Biochemist: The target is a GIY-YIG domain-containing protein from Candidatus Pacearchaeota: MAWGRKKSGSVYFLRSTRANGAKQTYTGSTTRSVSTRLGEHKKSIGTKKSWVGRGTGVRLIGSFPSKNPRKAEATIKMRRRERFGY

The starting nanobody, numbered sequentially along its chain, is: QVQLQESGGGLVQPGGSLRLSCAASGRTISDDFVSWFRQAPGKEREFVAVALPTGFGTFYADSVQGRFTVSRDDAKNTVYLQMNSLKPEDTAVYYCAITLPGGNVLNANYWGQGTQVTVSS

The predicted pose of the binder on its target:
Amino acid sequence: MAWGRKKSGSVYFLRSTRANGAKQTYTGSTTRSVSTRLGEHKKSIGTKKSWVGRGTGVRLIGSFPSKNPRKAEATIKMRRRERFGY
Amino acid sequence: QVQLQESGGGLVQPGGSLRLSCAASGRTISDDFVSWFRQAPGKEREFVAVALPTGFGTFYADSVQGRFTVSRDDAKNTVYLQMNSLKPEDTAVYYCAITLPGGNVLNANYWGQGTQVTVSS
Repeated sequence: MAWGRKKSGSVYFLRSTRANGAKQTYTGSTTRSVSTRLGEHKKSIGTKKSWVGRGTGVRLIGSFPSKNPRKAEATIKMRRRERFGY
Repeated sequence: QVQLQESGGGLVQPGGSLRLSCAASGRTISDDFVSWFRQAPGKEREFVAVALPTGFGTFYADSVQGRFTVSRDDAKNTVYLQMNSLKPEDTAVYYCAITLPGGNVLNANYWGQGTQVTVSS
């Protein structure tokens, strides 16, 4: 049963251009393809429905696969905050 | 041409430490994913750790979490793997790999030739 609750997927990393022109990092996860999720983010640009959508542009930096993408995302975000404060 | 040179492998007793280096030439790696993989005899190559692009952090396989630390020195275009509390099951050839921006870590663009780590009494 160790495998039955989690779905494999990917953690991915974006560079977001914010409304004020600043560049900021975004870390996300998906159980679908990264290209599918990136397309959704790009389509959201200019909306107010999400953090990425409140920006003006987004670029994929990269990705890696994970058997537990939500946990991997959370771990990366926690360690990034500890090291860099964001 | 992009090249990766691993160094720092060797023979060490259980509980010991080693520091691996991956020196890159031919491109600046601060925006790249720089990963460590390892392959033991008769086994498939497995992910160990990744230095995410500068500003994104690091990530580790569960089997090495808390014992291994990956770090960057962008001025030297080099990534390190500090391995502490080494165990016999850490015995493997360790590979450095670069994934370019936009890529998938498992689909790395450039690989080193590897450095042997042997943990044995």

Structural biologist: All structures and binding effects here are computational predictions, not experimental measurements.

Biochemist: What does V50I do in the binder's CDR2?

Structural biologist: V50 only grazes target F64. The mutant ranks about the same, so the parent sequence stays. Isoleucine also just brushes F64, apparently gaining little from its extra carbon.

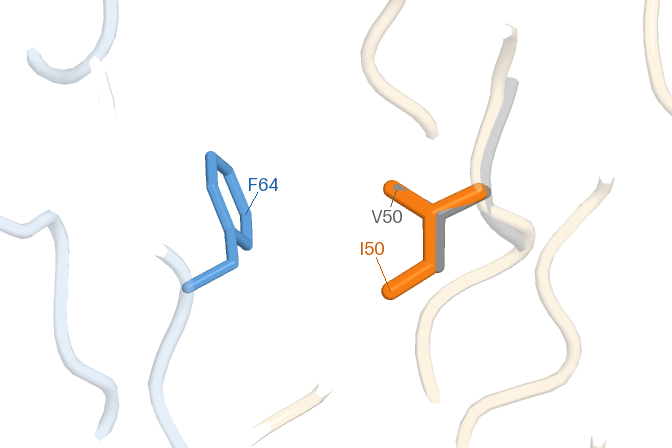
V50I beside target F64, with the old side chain gray, the new one orange and target residues blue. In every panel, a dashed line is a polar contact in that particular model; only those that persist from model to model count as bonds in the text.

Biochemist: And G102W, in CDR3?

Structural biologist: G102 forms a backbone-to-backbone hydrogen bond with target I61. The edit is predicted to impair binding. No reliable pose emerges, but tryptophan may be too bulky where two backbones meet.

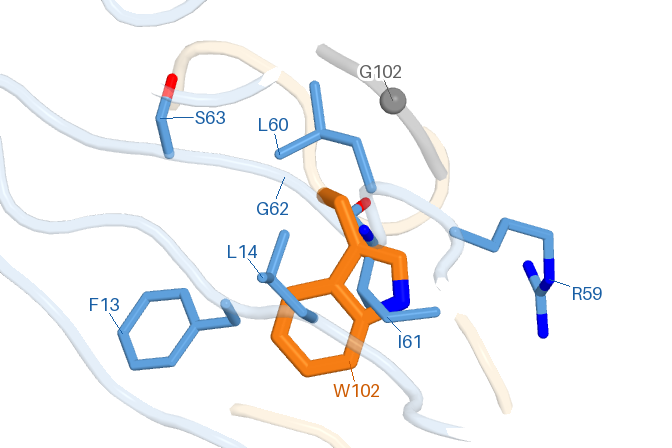
G102W laid onto the parent's pose, near target L60, I61, G62 and S63.

Biochemist: What about F56A in CDR2?

Structural biologist: F56 rests against target F13, R15, T25 and I61. With alanine, the modelled interaction gets weaker. Its placement is uncertain, though a methyl group is probably too small for this site.

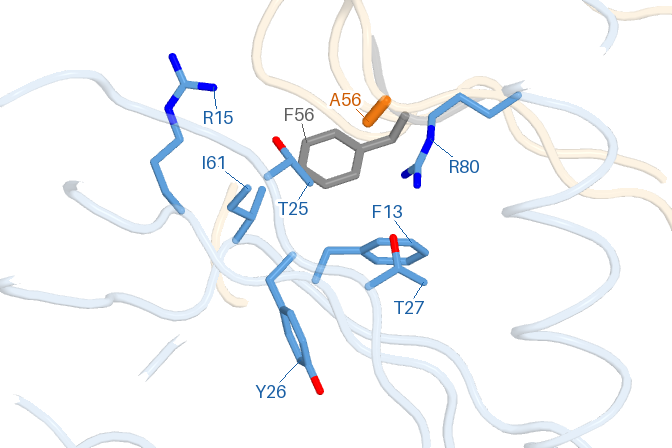
F56A with target F13, R15, T25 and I61.

Biochemist: How does F33H/F56P fare?

Structural biologist: F33, in CDR1, lies on target F13, I61 and G62, sharing the first two with binder F56. This mutant ranks far worse and has no dependable pose. Polar histidine may suit that greasy patch poorly, or proline may distort CDR2; the effects can't be separated.

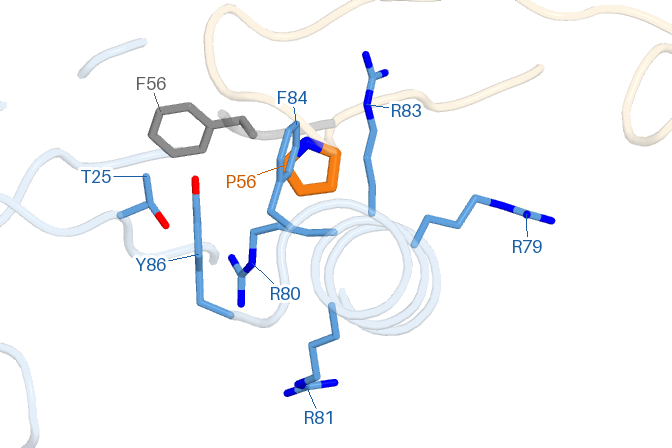
F56P laid onto the parent's pose, near target T25, R80, F84 and Y86.

Biochemist: What happens with L52I in CDR2?

Structural biologist: L52 touches target F13. The mutant is predicted to bind better and becomes the parent sequence. Isoleucine keeps F13 and adds target I76, so its different branching seems to bridge the two hydrophobic residues in this setting.

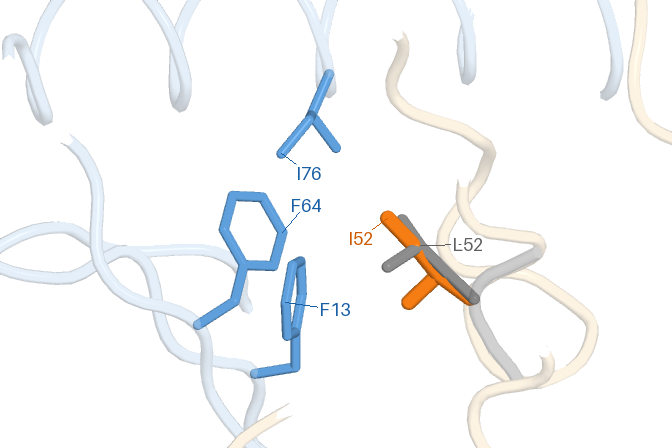
L52I with target F13, F64 and I76.

Biochemist: And F56L/V105A?

Structural biologist: F56 now contacts target F13, L14, R15, T25 and I61. V105, in CDR3, pairs its backbone with target S63 and leans on F64. Predicted binding is essentially unchanged, and neither edit is kept. L56 touches target T25 and makes a backbone hydrogen bond to R80, while A105 retains valine's partners. Binder V50 gains target F64, and binder P53 loses I61. The edits could be neutral or could cancel.

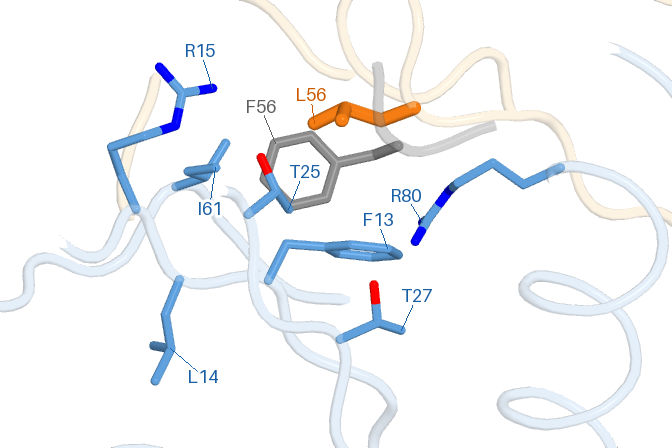
F56L with target F13, R15, T25, I61 and R80.

Biochemist: What does G55D do in CDR2?

Structural biologist: G55 has a backbone hydrogen bond to target Y86. The mutant ranks worse. Aspartate contacts target T25 and forms a salt bridge with R80, but binder F56 trades T25 for F84, and binder P53 loses I61. The rearrangement probably costs more than the charge pair returns.

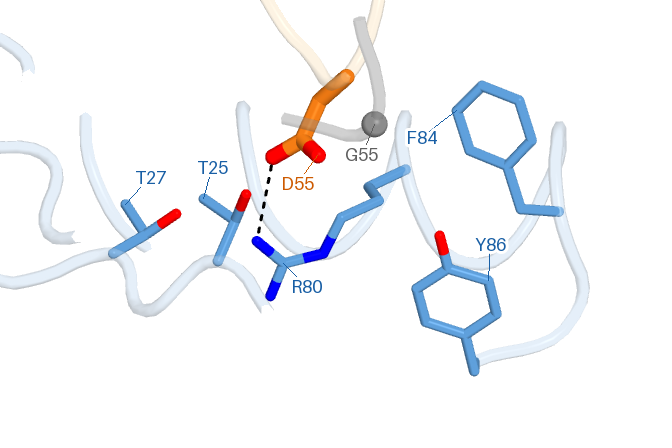
G55D with target T25, R80, F84 and Y86.

Biochemist: And G55N?

Structural biologist: It replaces the same glycine bonded to target Y86, and the modelled interaction gets weaker. Asparagine merely skims target F84 and Y86, and binder P53 again loses I61. Since asparagine is neutral, the trouble may be having a side chain here at all.

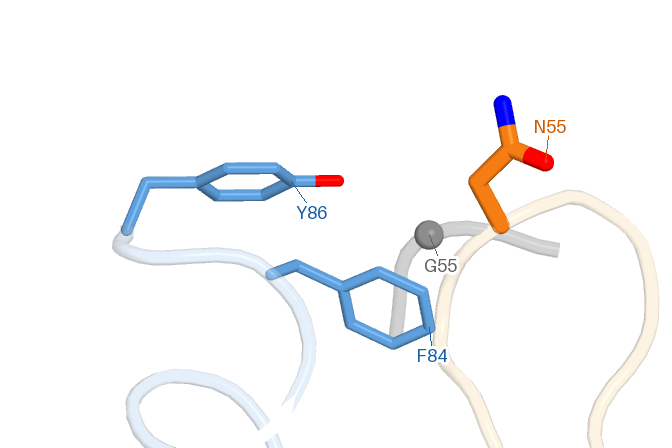
G55N with target F84 and Y86.

Biochemist: What about I52D?

Structural biologist: I52 sits against target F13 and I76. Aspartate is predicted to impair binding severely. There is no trustworthy pose, but burying a charge against hydrophobic residues is a likely penalty.

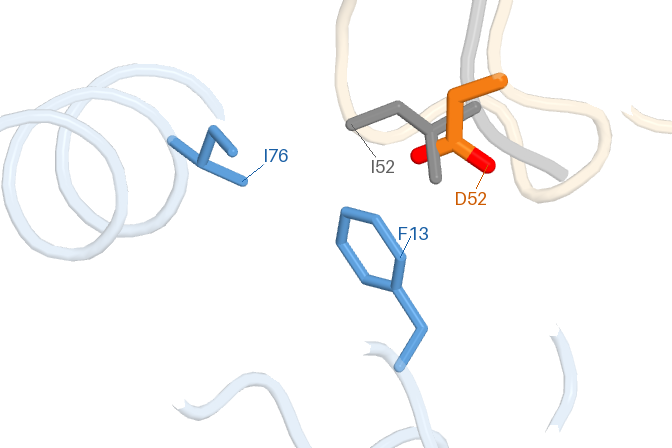
I52D with target F13 and I76.

Biochemist: How does F33V/F56Y compare?

Structural biologist: Both phenylalanines cover target F13 and I61 and neighbouring residues. The mutant is predicted to bind far worse, with its pose unresolved. Valine may leave a gap, or tyrosine's hydroxyl may fit badly; either or both could be responsible.

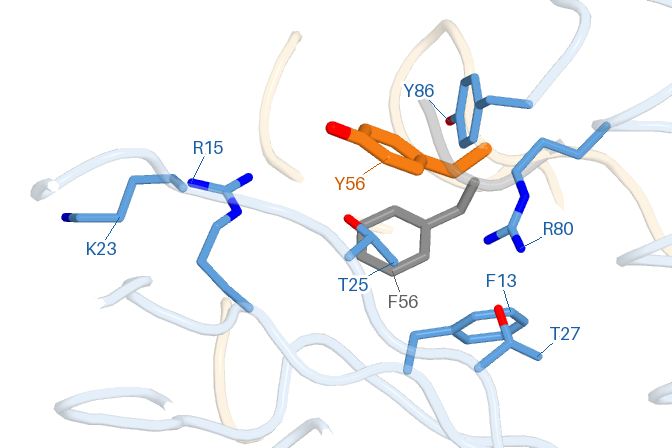
F56Y with target F13, R15, T25 and R80.

Biochemist: And I52V/P101L?

Structural biologist: I52 bridges target F13 and I76, while P101 in CDR3 hardly reaches target I61. The pair ranks worse. Without a reliable pose, I can only suggest that valine is too short or that losing proline loosens CDR3.

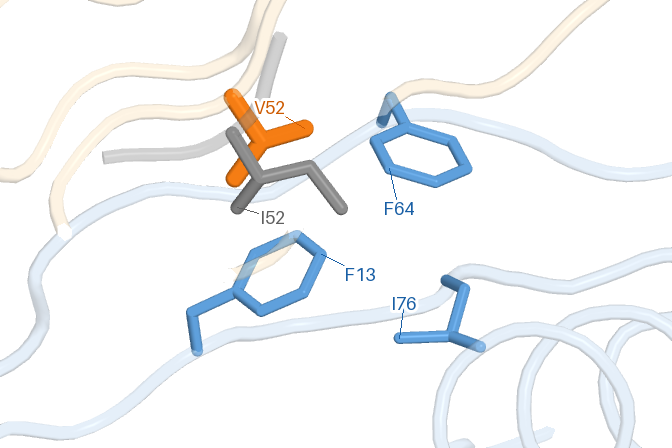
I52V with target F13, F64 and I76.

Biochemist: What does F56L do alone?

Structural biologist: The ring it replaces spans target F13, L14, R15, T25 and I61. The modelled interaction gets much stronger, making this the parent sequence. L56 touches target T25 and makes the backbone hydrogen bond to R80, while binder P53 loses I61. Leucine may let the loop settle against the target helix, though the contacts hardly explain so large a gain. The earlier F56L/V105A differs only at position 105, so alanine there evidently cancels the benefit, perhaps by covering target F64 less well.

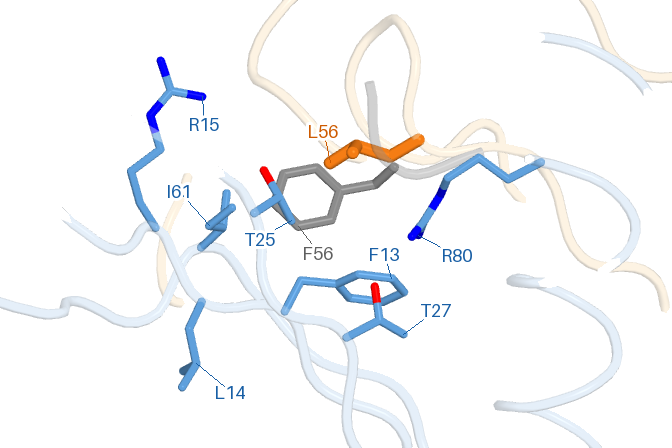
F56L with target F13, R15, T25, I61 and R80.

Biochemist: What about I52L/L106Y?

Structural biologist: I52 contacts target F13 and I76, and L106 in CDR3 rests on target P65. Together the edits are predicted to improve binding, and both enter the parent sequence. L52 now reaches both F13 and I76, Y106 stays on P65, and binder L56 adds packing against target R80. Aromatic rings often stack well on proline, which may help, but neither edit is isolated in this background.

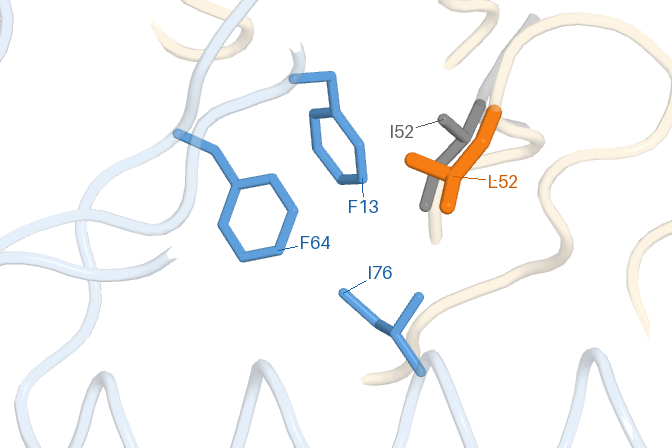
I52L with target F13, F64 and I76.

Biochemist: How does G55D behave in this parent sequence?

Structural biologist: G55 still hydrogen-bonds to target Y86. The mutant ranks far worse. Aspartate only brushes target R80, F84 and Y86, and binder L56 loses its packing on R80. Again the loop seems to need glycine's small size or backbone freedom.

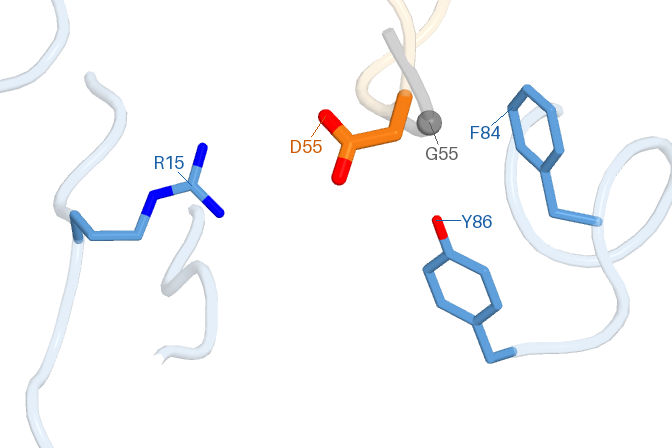
G55D with target R15, F84 and Y86.

Biochemist: And T54Y/T58E, both in CDR2?

Structural biologist: T54 has no consistent partner, and T58 scarcely meets target I76. This mutant is predicted to bind worse. Y54 lies against target R15, T25 and I61, and E58 forms a salt bridge with target R83. Binder G102 gains a backbone bond to target L60, while binder L56 gains F13 but stops packing on R80. That loss might matter, but the contacts don't clearly explain the result.

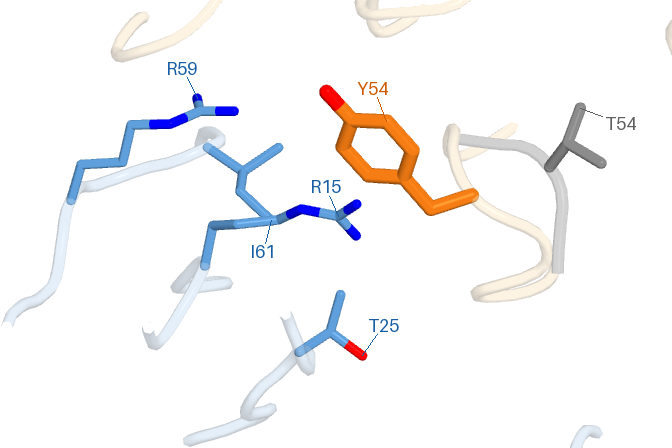
T54Y with target R15, T25, R59 and I61.

Biochemist: What happens with G55D/T58E?

Structural biologist: G55 bonds to target Y86, and T58 grazes target I76. The modelled interaction gets weaker. D55 keeps the Y86 bond and E58 pairs with target R83, but binder L52 loses I76. The drop is smaller than with G55D alone, so the salt bridge may partly compensate.

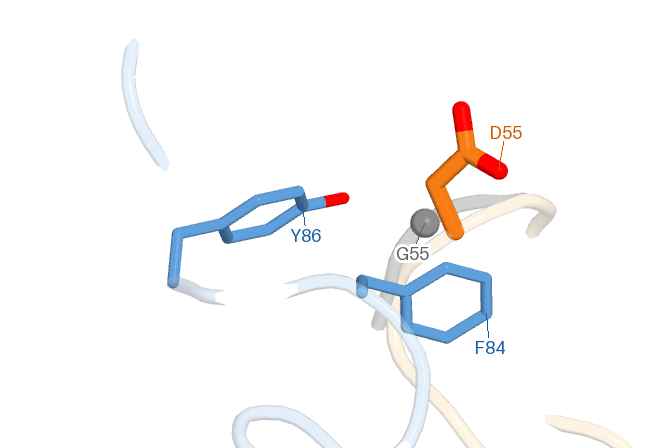
G55D with target F84 and Y86.

Biochemist: And F33L/G55D?

Structural biologist: F33 covers target F13, I61 and G62, and G55 holds target Y86. The pair is predicted to impair binding greatly. The pose shifts: L33 keeps I61 and G62 but misses F13, and D55 has no stable contact. Binder L52 loses I76 and L56 loses both links to R80, although P53 regains I61. G55D alone already ranks far worse, so the cost of F33L is unclear.

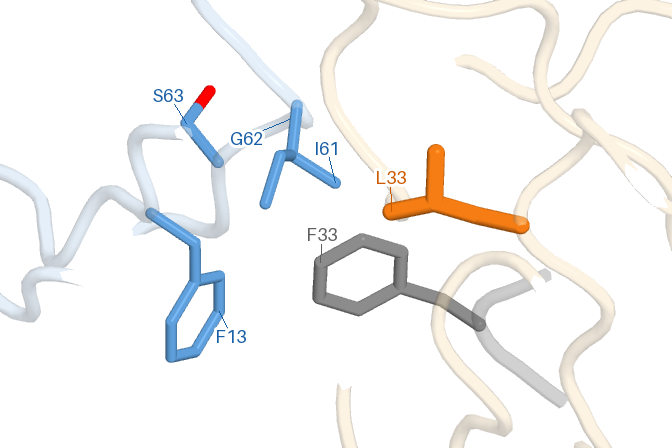
F33L with target F13, I61, G62 and S63.

Biochemist: Which design is best overall?

Structural biologist: The one carrying F56L/L106Y, with position 52 back to leucine. It ranks far better than the start and has a confidently predicted interface: QVQLQESGGGLVQPGGSLRLSCAASGRTISDDFVSWFRQAPGKEREFVAVALPTGLGTFYADSVQGRFTVSRDDAKNTVYLQMNSLKPEDTAVYYCAITLPGGNVYNANYWGQGTQVTVSS

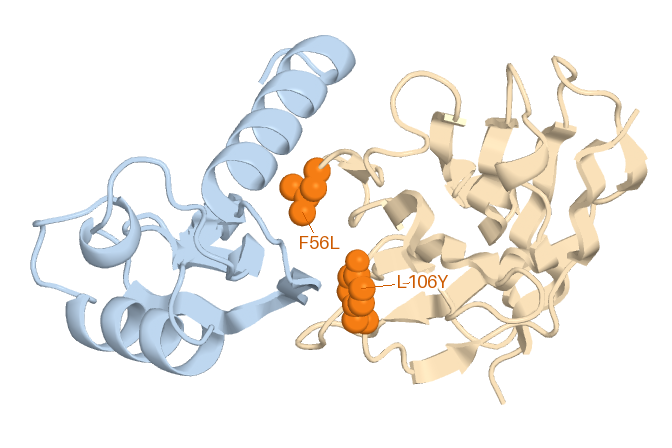
The final complex, with the target pale blue, the binder pale orange and side chains that differ from the start as orange spheres.

Biochemist: So what does this target want from a binder?

Structural biologist: The predictions favor hydrophobic packing alongside backbone hydrogen bonds. In CDR3, G102 pairs with target I61, and G103 and V105 pair with target S63. Valine is preferred to alanine at 105, against target F64, and tyrosine at 106 is compatible with target P65. Binder F33 covers target F13, I61 and G62, while leucine or isoleucine at 52 bridges F13 and I76. Binder F59, never edited, lies on target F64, A72, T75 and I76. Glycine is favored at 55, bonded to target Y86, and leucine at 56, against T25 and R80.

The predictions disfavor bulk at binder position 102, a negative charge at 52, aspartate or asparagine at 55, and alanine at 56. Every mutant replacing F33 ranks far worse, though each carries a second edit. Extra contacts, even salt bridges to the target's arginines, do not by themselves ensure better predicted binding.